The target is a YkuD domain-containing protein, possibly represented here by a single domain. The binding site lies along a stretch of beta strands and an adjoining loop, with helices alongside, and the binder is a 117-residue nanobody.

Target sequence: MNKELFNKASKADFSKILINKGYAYFTKGKYNLNIIGIRNSGNNVTNKFDDVIVLEYIDMYGIKSRNIFAATTDPGITSMTKPVSYKGCAILVPGQYRSAWKLGYHKGKYEAIVQYKPVKVYRDNNKDAVYDFNPKTIEEGTFGINIHKAGKHSTQVDNWSAGCQVLANKEDFDTLMKLAHRQISQGYGKLFTYTLINEEDL

Starting nanobody: QLQLVESGGGLVQAGGSLRLSCTASGSTYDMGWFRQGPGKEREFVAYIRRSDGSTYYADSVKGRFTISRDNAKNTLYLQMNSLKSEDTAVYYCAAKQLVRGNQKYVWGKGTRVTVSS

Co-folded model of the target and the binder:
């Protein structure tokens, strides 16, 4: 767990941060979710869940609620050194992807938040343990970049993420999925917006 | 485990005032007051953010109720002025406690406020 990043995320004003970057921040109604990934500032593949996903919304009492989940927003060591694609690993580009995810099944095994619309990725073809965020490699498409969970007690990313946004903790993922269903039942739609920012944006 | 103990409830005539107190057994993040009237669901009354002291009020109490906090005493207050019969309820102190980065409500036992006409 990246304690420094958790502390920064616990104090951040995400409404202000998102608006300042020209992104939407949803304030209307209860359980209208803001799902925000935060990529730590390191360029080296740590093979750890040292990023966070923040879930922020208005709860049943009309009060802003914030959850901070340990996650990775980057490929693990296995995926970086032996990528599935000859073009290299897909690494999600920071940005806001409006309504680009939906409920579906991760690899047909369990319900997750799966990619629905095209997103932008860097292609890292170095096959080393250093992320390459080269803007000239940016590609837009459908790559199966899902928001899902790691194994029950995993502390290492390994091949759990080949570009996916992965929660380290099953209980945190269950909370995310419960609240995703609650957005739908409250009438804010079956699609989810995901915003990825860098730690430096905090 | 965090414990919250409310006090200060009672019977008061309409137009009167009461001050509620809530003492926490340990450190908290944000704190607030909620209430549950007869046959109604629990509803938000007032809330104070730990980080900057920002306060928020339900529309039904704005201008009449004031929330405040004494961090040295771990005590939350609710000053209730110009009380109305519709303010009759059990008032609950609540605090957020951080569990693995997740803020969760912890509730007190409640204190009854009855506003007579």
């Amino acid at each position: 767990m990246n304690k420094e990043l958790f502390n920064k995320a616990s104090k951040a004003d995400f409404s202000k941060i998102l608006i300042n970057k020209g992104y939407a921040y949803f304030t209307k109604g209860k359980y209208n979710l803001n799902i925000i990934g935060i990529r730590n500032s390191g360029n080296n593949v740590t093979n750890k869940f040292d990023d966070v996903i923040v879930l922020e919304y208005i709860d049943m009492y009309g009060i802003k609620s914030r959850n901070i989940f340990a996650a990775t927003t980057d490929p693990g060591i296995t995926s970086m050194t032996k990528p599935v694609s000859y073009k290299g690993c897909a690494i999600l580009v920071p940005g806001q992807y409006r309504s680009a995810w939906k409920l579906g099944y991760h690899k047909g095994k369990y319900e997750a938040i799966v990619q629905y619309k095209p997103v932008k990725v860097y292609r890292d073809n170095n096959k080393d343990a250093v992320y390459d965020f080269n803007p000239k490699t940016i590609e837009e498409g459908t790559f199966g970049i899902n928001i899902h969970k790691a194994g029950k007690h995993s502390t290492q990313v390994d091949n759990w993420s080949a570009g996916c946004q992965v929660l380290a903790n099953k209980e945190d993922f269950d909370t995310l999925m419960k609240l995703a269903h609650r957005q739908i039942s409250q009438g804010y739609g079956k699609l989810f917006t995901y915003t990825l920012i860098n730690e430096e944006d905090l | 485990q965090l414990q919250l103990v409310e006090s200060g409830g009672g019977l008061v005539q309409a137009g009167g005032s009461l001050r509620l107190s809530c003492t926490a057994s340990g450190s908290t993040y944000d704190m607030g007051w909620f209430r549950q009237g007869p046959g109604k669901e629990r509803e938000f009354v007032a809330y104070i953010r730990r980080s900057d002291g920002s306060t928020y009020y339900a529309d039904s109490v704005k201008g009449r109720f004031t929330i405040s906090r004494d961090n040295a005493k771990n005590t939350l207050y609710l000053q209730m002025n110009s009380l109305k019969s519709e303010d009759t309820a059990v008032y609950y102190c609540a605090a957020k406690q951080l569990v693995r980065g997740n803020q969760k409500y912890v509730w007190g036992k409640g204190t009854r406020v009855t506003v007579s006409s």

Residues are numbered sequentially along each chain, not by an antibody scheme. All structures and binding outcomes below were computed, not measured.

At the start, the nanobody's F34, F44, Y47, Y105 and W107 formed an aromatic patch against target Y61 and I63. In CDR3, K96 hydrogen-bonded to the backbone of target K64, G101 paired backbones with target I68, and N102 and Y105 hydrogen-bonded to target N67 and D59, respectively.

## Round 1: R100K

With R100K, predicted binding was weaker than for the starting design, which remained the current lead. The CDR3 arginine had only grazed target I68, N169, E171 and D172, yet the lysine variant could not be placed reliably. Both side chains are positive, and such light contacts do not explain the loss.

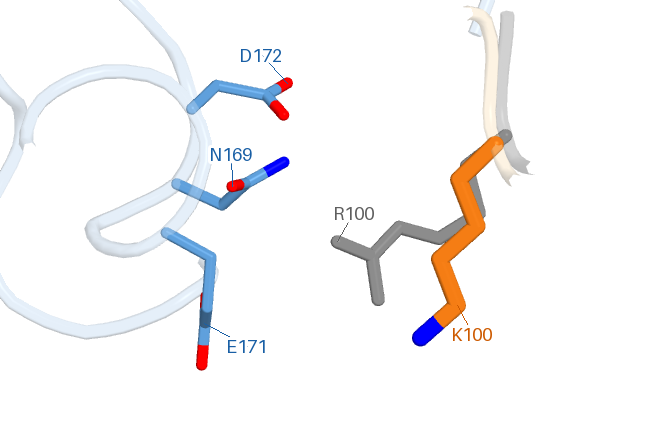
R100K near target N169, E171 and D172, with the old side chain in gray, the new one in orange and target residues in blue. Dashes in these pictures mark polar contacts in a single prediction; the discussion ignores those that don't recur across predictions.

## Round 2: K96M and G101K

This pair was predicted to bind far more weakly, and no dependable pose emerged. Methionine cannot replace the hydrogen bond from K96 to target K64, while lysine adds a long, charged side chain where glycine met the backbone of target I68. Either change could have been responsible.

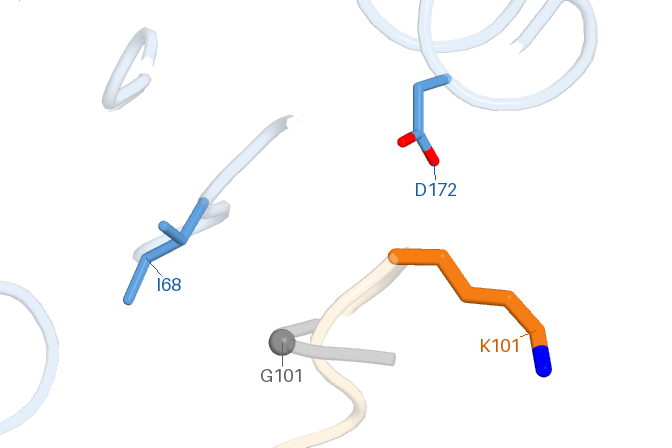
G101K laid onto the earlier pose, beside target I68 and D172.

## Round 3: R50W, S54T, Q97V and G101W

These changes strengthened predicted binding, and all four entered the current lead. W101 kept the backbone hydrogen bond to target I68 and added packing against F6, N7, S10 and I68, while the nanobody's R42 gained contact with target Y61.

Positions 50, 54 and 97 had no consistent target contact before or after. The broad indole ring, spanning a helix and a strand, is therefore the likeliest contributor, though G101W was not tested alone.

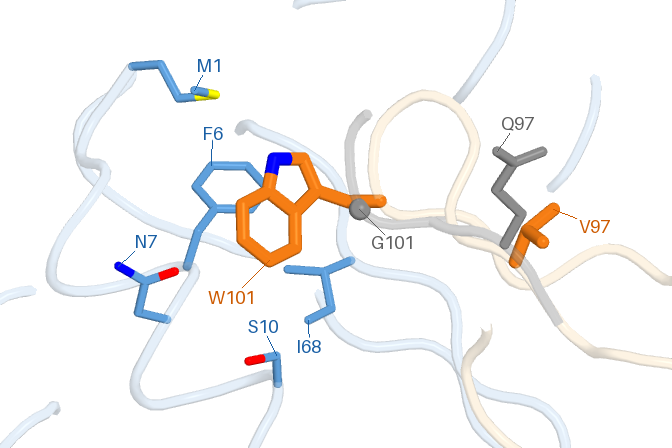
G101W and Q97V, with target F6, N7, S10 and I68.

## Round 4: W101Y and Q103W

Predicted binding became far weaker with W101Y and Q103W, and the complex could not be modelled with confidence. Tyrosine may cover the surface around target F6 less fully than tryptophan. Q103 had hydrogen-bonded to the backbone of target R66 through both its main chain and its side chain, an arrangement that a bulky ring could disturb.

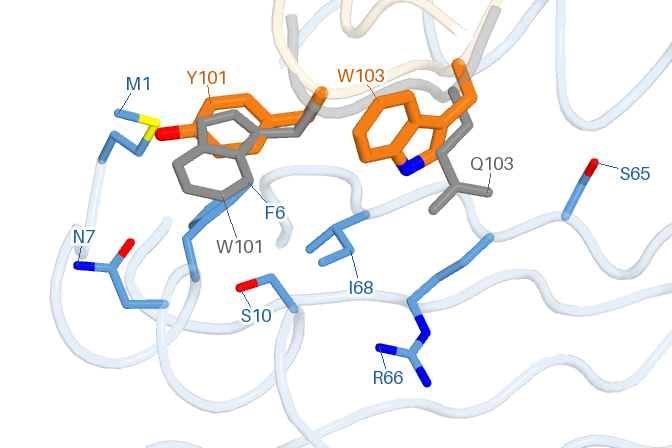
W101Y and Q103W, with target F6, S65, R66 and I68.

## Round 5: Y29I, Y47P, K96L and N102F

This variant was predicted to bind far more weakly than the current lead, with no reliable placement. Y29 had made no lasting contact, but Y47 had rested on target I63, and proline could also distort its strand. K96L and N102F removed the polar groups that bonded to target K64, N67 and D172. These possible causes cannot be separated.

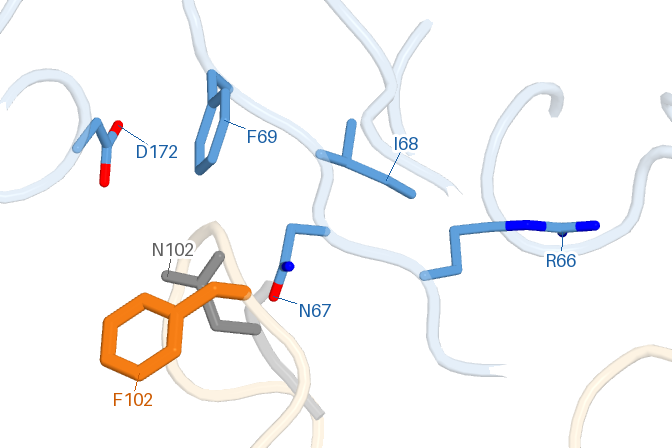
N102F among target N67, F69 and D172.

## Round 6: R100P and W101L

Together, R100P and W101L made predicted binding much weaker and left the pose uncertain. In the current lead, R100 hydrogen-bonded to target N169. Proline gives up that bond and constrains the backbone right beside the pairing with target I68. Leucine is hydrophobic, but lacks the flat ring that W101 laid against the target helix.

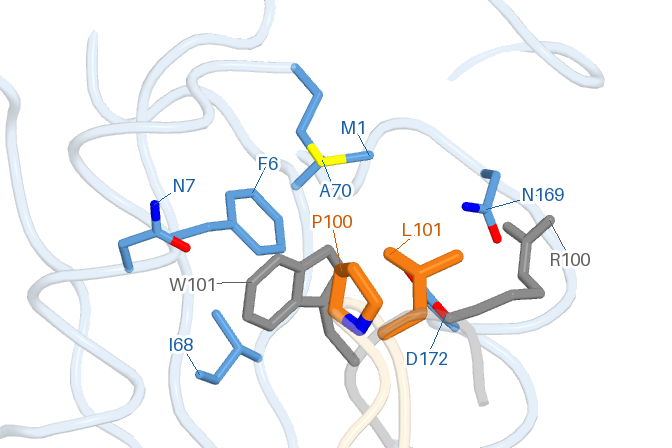
W101L and R100P, with target F6, I68 and N169.

## Round 7: T28N and L98M

The variant with T28N and L98M was predicted to bind more tightly and became the current lead. Position 28, in CDR1, made no regular contact in either form, and M98 only brushed target S10. Elsewhere, F44 gained packing against target Y61, while N102 lost its hydrogen bond to target D172. These mixed shifts offer no clear explanation.

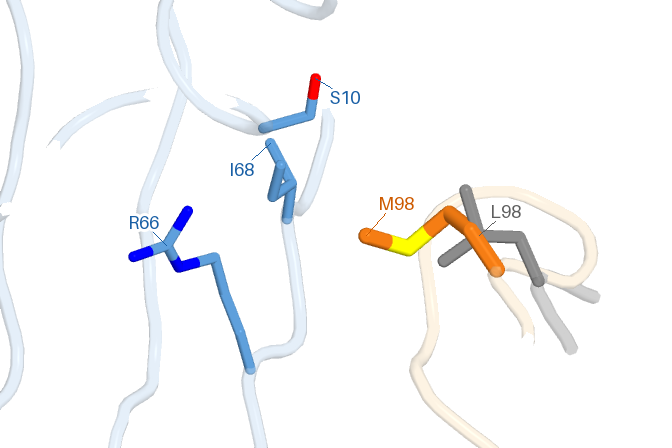
L98M near target S10, R66 and I68.

## Round 8: W101L and N102D

Predicted binding was far weaker for W101L with N102D, and no trustworthy pose was found. Leucine again reduced the surface available to target F6 and its neighbors. N102 had bonded to target N67, and aspartate would put a negative charge near target D172, so repulsion is a plausible second cause.

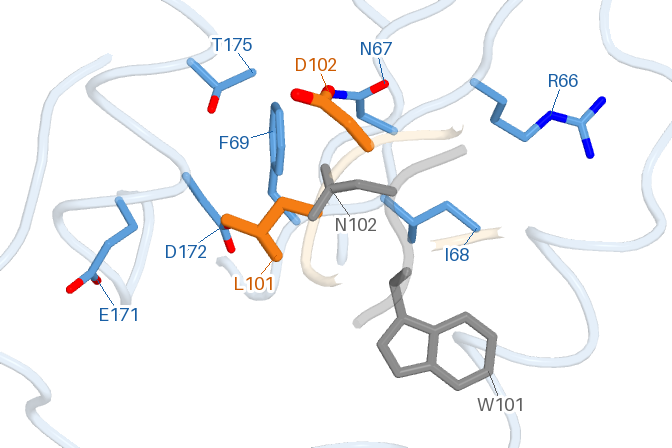
W101L and N102D overlaid on the earlier pose, with target N67, I68 and D172.

## Round 9: R100N

On its own, R100N gave stronger predicted binding and was carried forward. By this stage R100 had no persistent target contact, and neither did the asparagine. The nanobody's K96, however, gained a salt bridge with target D59. The benefit may have been indirect, perhaps through the shape of CDR3.

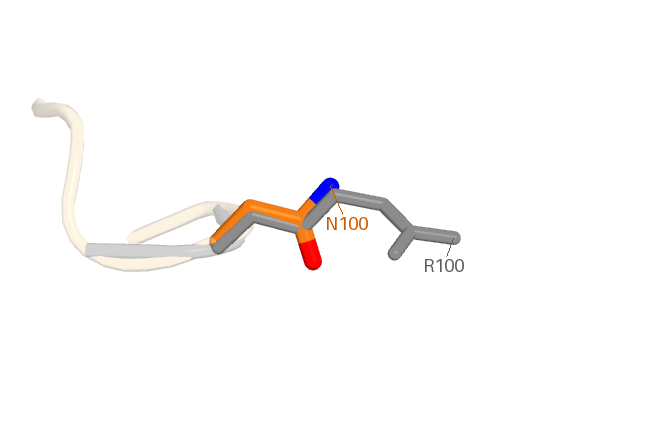
R100N, with no target residue close enough to be drawn.

## Round 10: Y47N, W101Y, N102D and Y105L

This combination was predicted to bind far more weakly and could not be positioned with confidence. It altered both ends of the interface. Y47N and Y105L removed rings that lay against target I63 and Y61, along with the hydroxyl that bonded to D59. At the other end, W101Y shrank the ring on the target helix, and N102D again brought an acid near target D172.

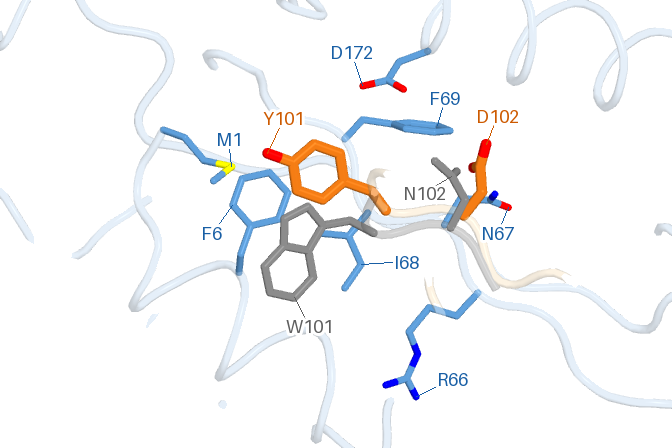
W101Y and N102D laid onto the earlier pose, with target F6, N67, I68 and D172.

## Round 11: M98L, N102F, Q103Y and Y105I

Much weaker predicted binding followed these four changes, with no convincing pose. M98 had only skimmed target S10, but the other three side chains had hydrogen-bonded to target N67, the R66 backbone and D59. More hydrophobic replacements probably suited those polar partners poorly, although no single change can be blamed.

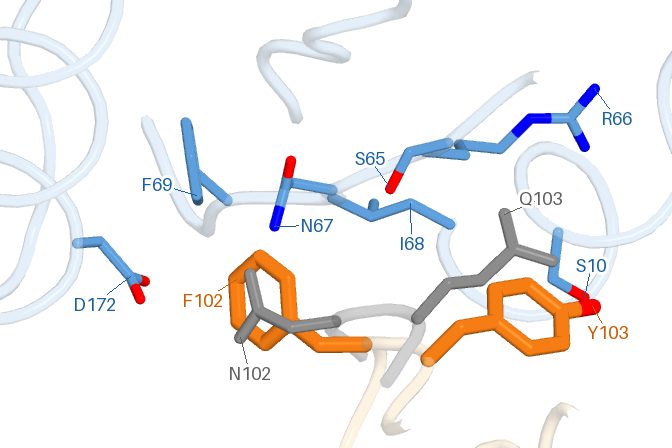
N102F and Q103Y overlaid on the earlier pose, with target R66, N67 and F69.

## Round 12: W101R

W101R alone made predicted binding far weaker. Arginine kept the backbone bond to target I68 and the contact with F6, and even formed a salt bridge with D172, but it lost the packing against N7, S10 and I68. Elsewhere, K96 gained a hydrogen bond to target S65, while F44 and N102 stopped packing against target Y61 and N67, respectively. The new charge pair apparently could not make up for the lost packing.

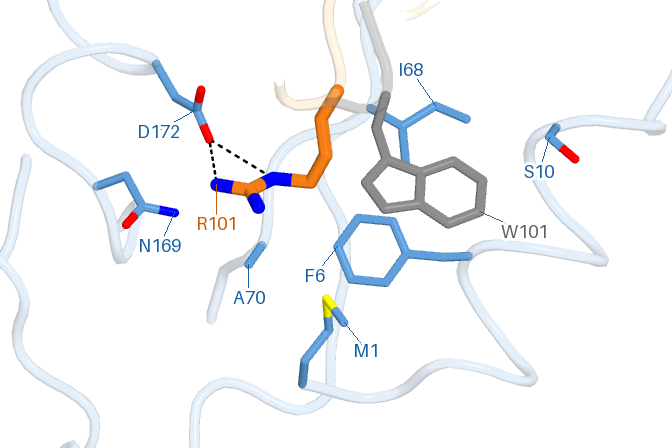
W101R among target F6, S10, I68 and D172.

## Round 13: Y47R

The Y47R variant was predicted to bind more weakly than the current lead. Tyrosine had sat against target I63, whereas arginine hardly reached it. An aromatic face likely suits that nonpolar side chain better than a flexible, charged one does.

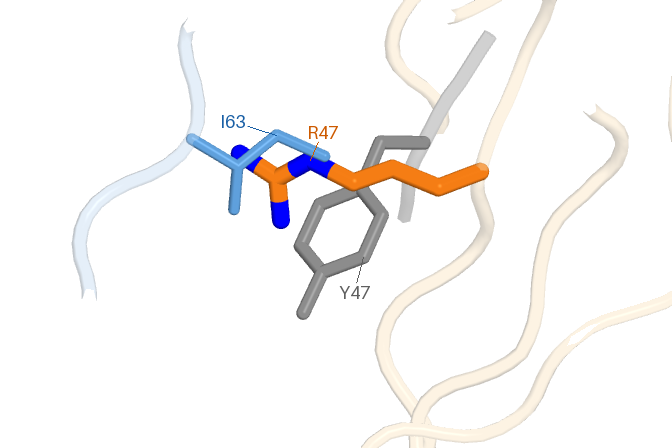
Y47R beside target I63.

## Round 14: K96R and N102K

Predicted binding was stronger with K96R and N102K, and both joined the current lead. R96 kept the bond to the target K64 backbone but lost the salt bridge with D59. K102 gave up a hydrogen bond to target N67, lay along N67, F69 and D172, and formed a salt bridge with D172. The backbone of Q103 also gained a bond to target N67.

Lysine seems well matched here, with a hydrocarbon stem for the ring and a positive tip for the acid, but its effect was not isolated.

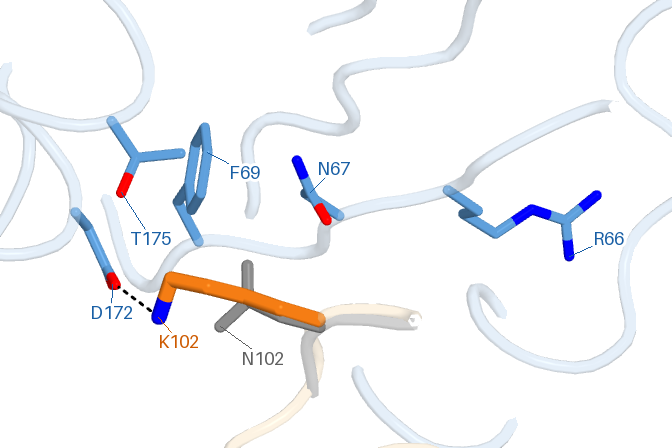
N102K with target N67, F69, D172 and T175.

## Round 15: W101A and Y105S

These two changes left predicted binding far weaker and the pose unresolved. Alanine removed the ring that covered target F6, N7, S10 and I68. Serine retains a hydroxyl, but is probably too short to reproduce the contacts of Y105 with target D59 and Y61.

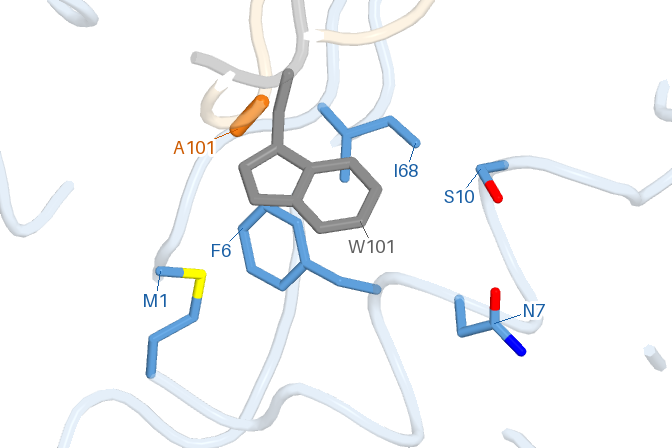
W101A with target F6, N7, S10 and I68.

## Round 16: Y47S and Y105G

With Y47S and Y105G, the nanobody was predicted to bind more weakly, and its pose shifted. G105 made no stable contact, while S47 left target I63 to touch Y61 and hydrogen-bond to its backbone.

The nanobody's D30 and R49 now met target I63, and F34 met target M60. In exchange, F34 and F44 lost target I63, and R42 lost target Y61. The two tyrosines may help hold the aromatic patch in register.

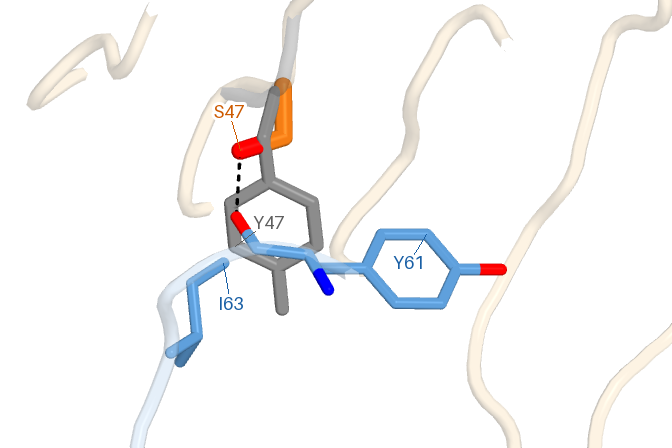
Y47S with target Y61 and I63, the old binder laid onto the new pose.

## Round 17: S51R, M98L, W101G and K102Q

This set weakened predicted binding and was not kept. Position 51 remained without a regular contact, and L98 reached target F6. G101 retained only the backbone bond to target I68. Q102 replaced the salt bridge with hydrogen bonds to target D172 and T175, while Q103 lost its backbone pairing with target R66.

Losing the indole probably hurt. The new contacts at 98 and 102 may explain why the drop was smaller than in other variants that replaced W101.

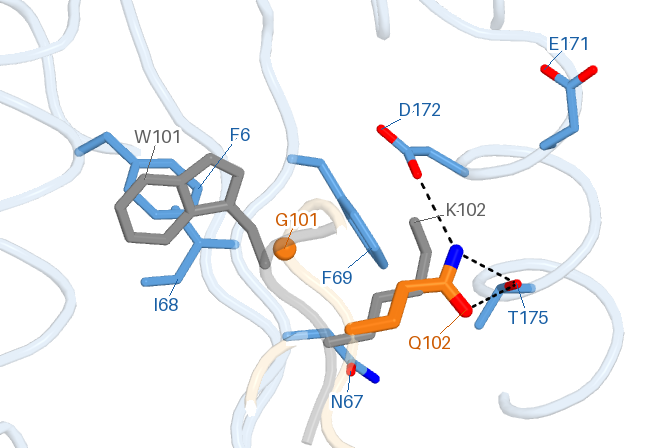
K102Q and W101G, with target F6, I68, D172 and T175.

## The best design and what the target favors

The round 14 design was the best overall and was predicted to bind far more tightly than the start. It carried T28N, R50W, S54T, K96R, Q97V, L98M, R100N, G101W and N102K.

Final sequence: QLQLVESGGGLVQAGGSLRLSCTASGSNYDMGWFRQGPGKEREFVAYIRWSDGTTYYADSVKGRFTISRDNAKNTLYLQMNSLKSEDTAVYYCAARVMVNWKQKYVWGKGTRVTVSS

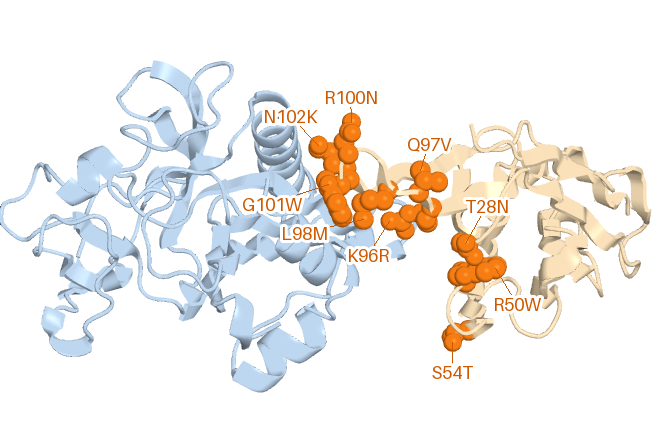
The final complex, with the target in pale blue, the nanobody in pale orange and side chains that differ from the start as orange spheres.

The predictions favor a CDR3 that pairs backbones with the target strand, through binder positions 101 and 103 opposite target I68 and R66. The clearest side-chain preference is tryptophan at 101, covering target F6, N7, S10 and I68. Combined changes also point to lysine at 102 for target F69 and D172, glutamine at 103, and a positive hydrogen-bond donor at 96 for the target K64 backbone. Asparagine was favored at 100 despite having no lasting contact.

Around target Y61 and I63, the predictions favor an intact aromatic patch of binder F34, F44, Y47, Y105 and W107, with Y105 also bonding to target D59. They argue directly against arginine at 47 or 101. Less certainly, because these changes came in groups, they disfavor smaller residues at 47, 101 or 105, aspartate or phenylalanine at 102, aromatics at 103, nonpolar residues at 96, and proline at 47 or 100.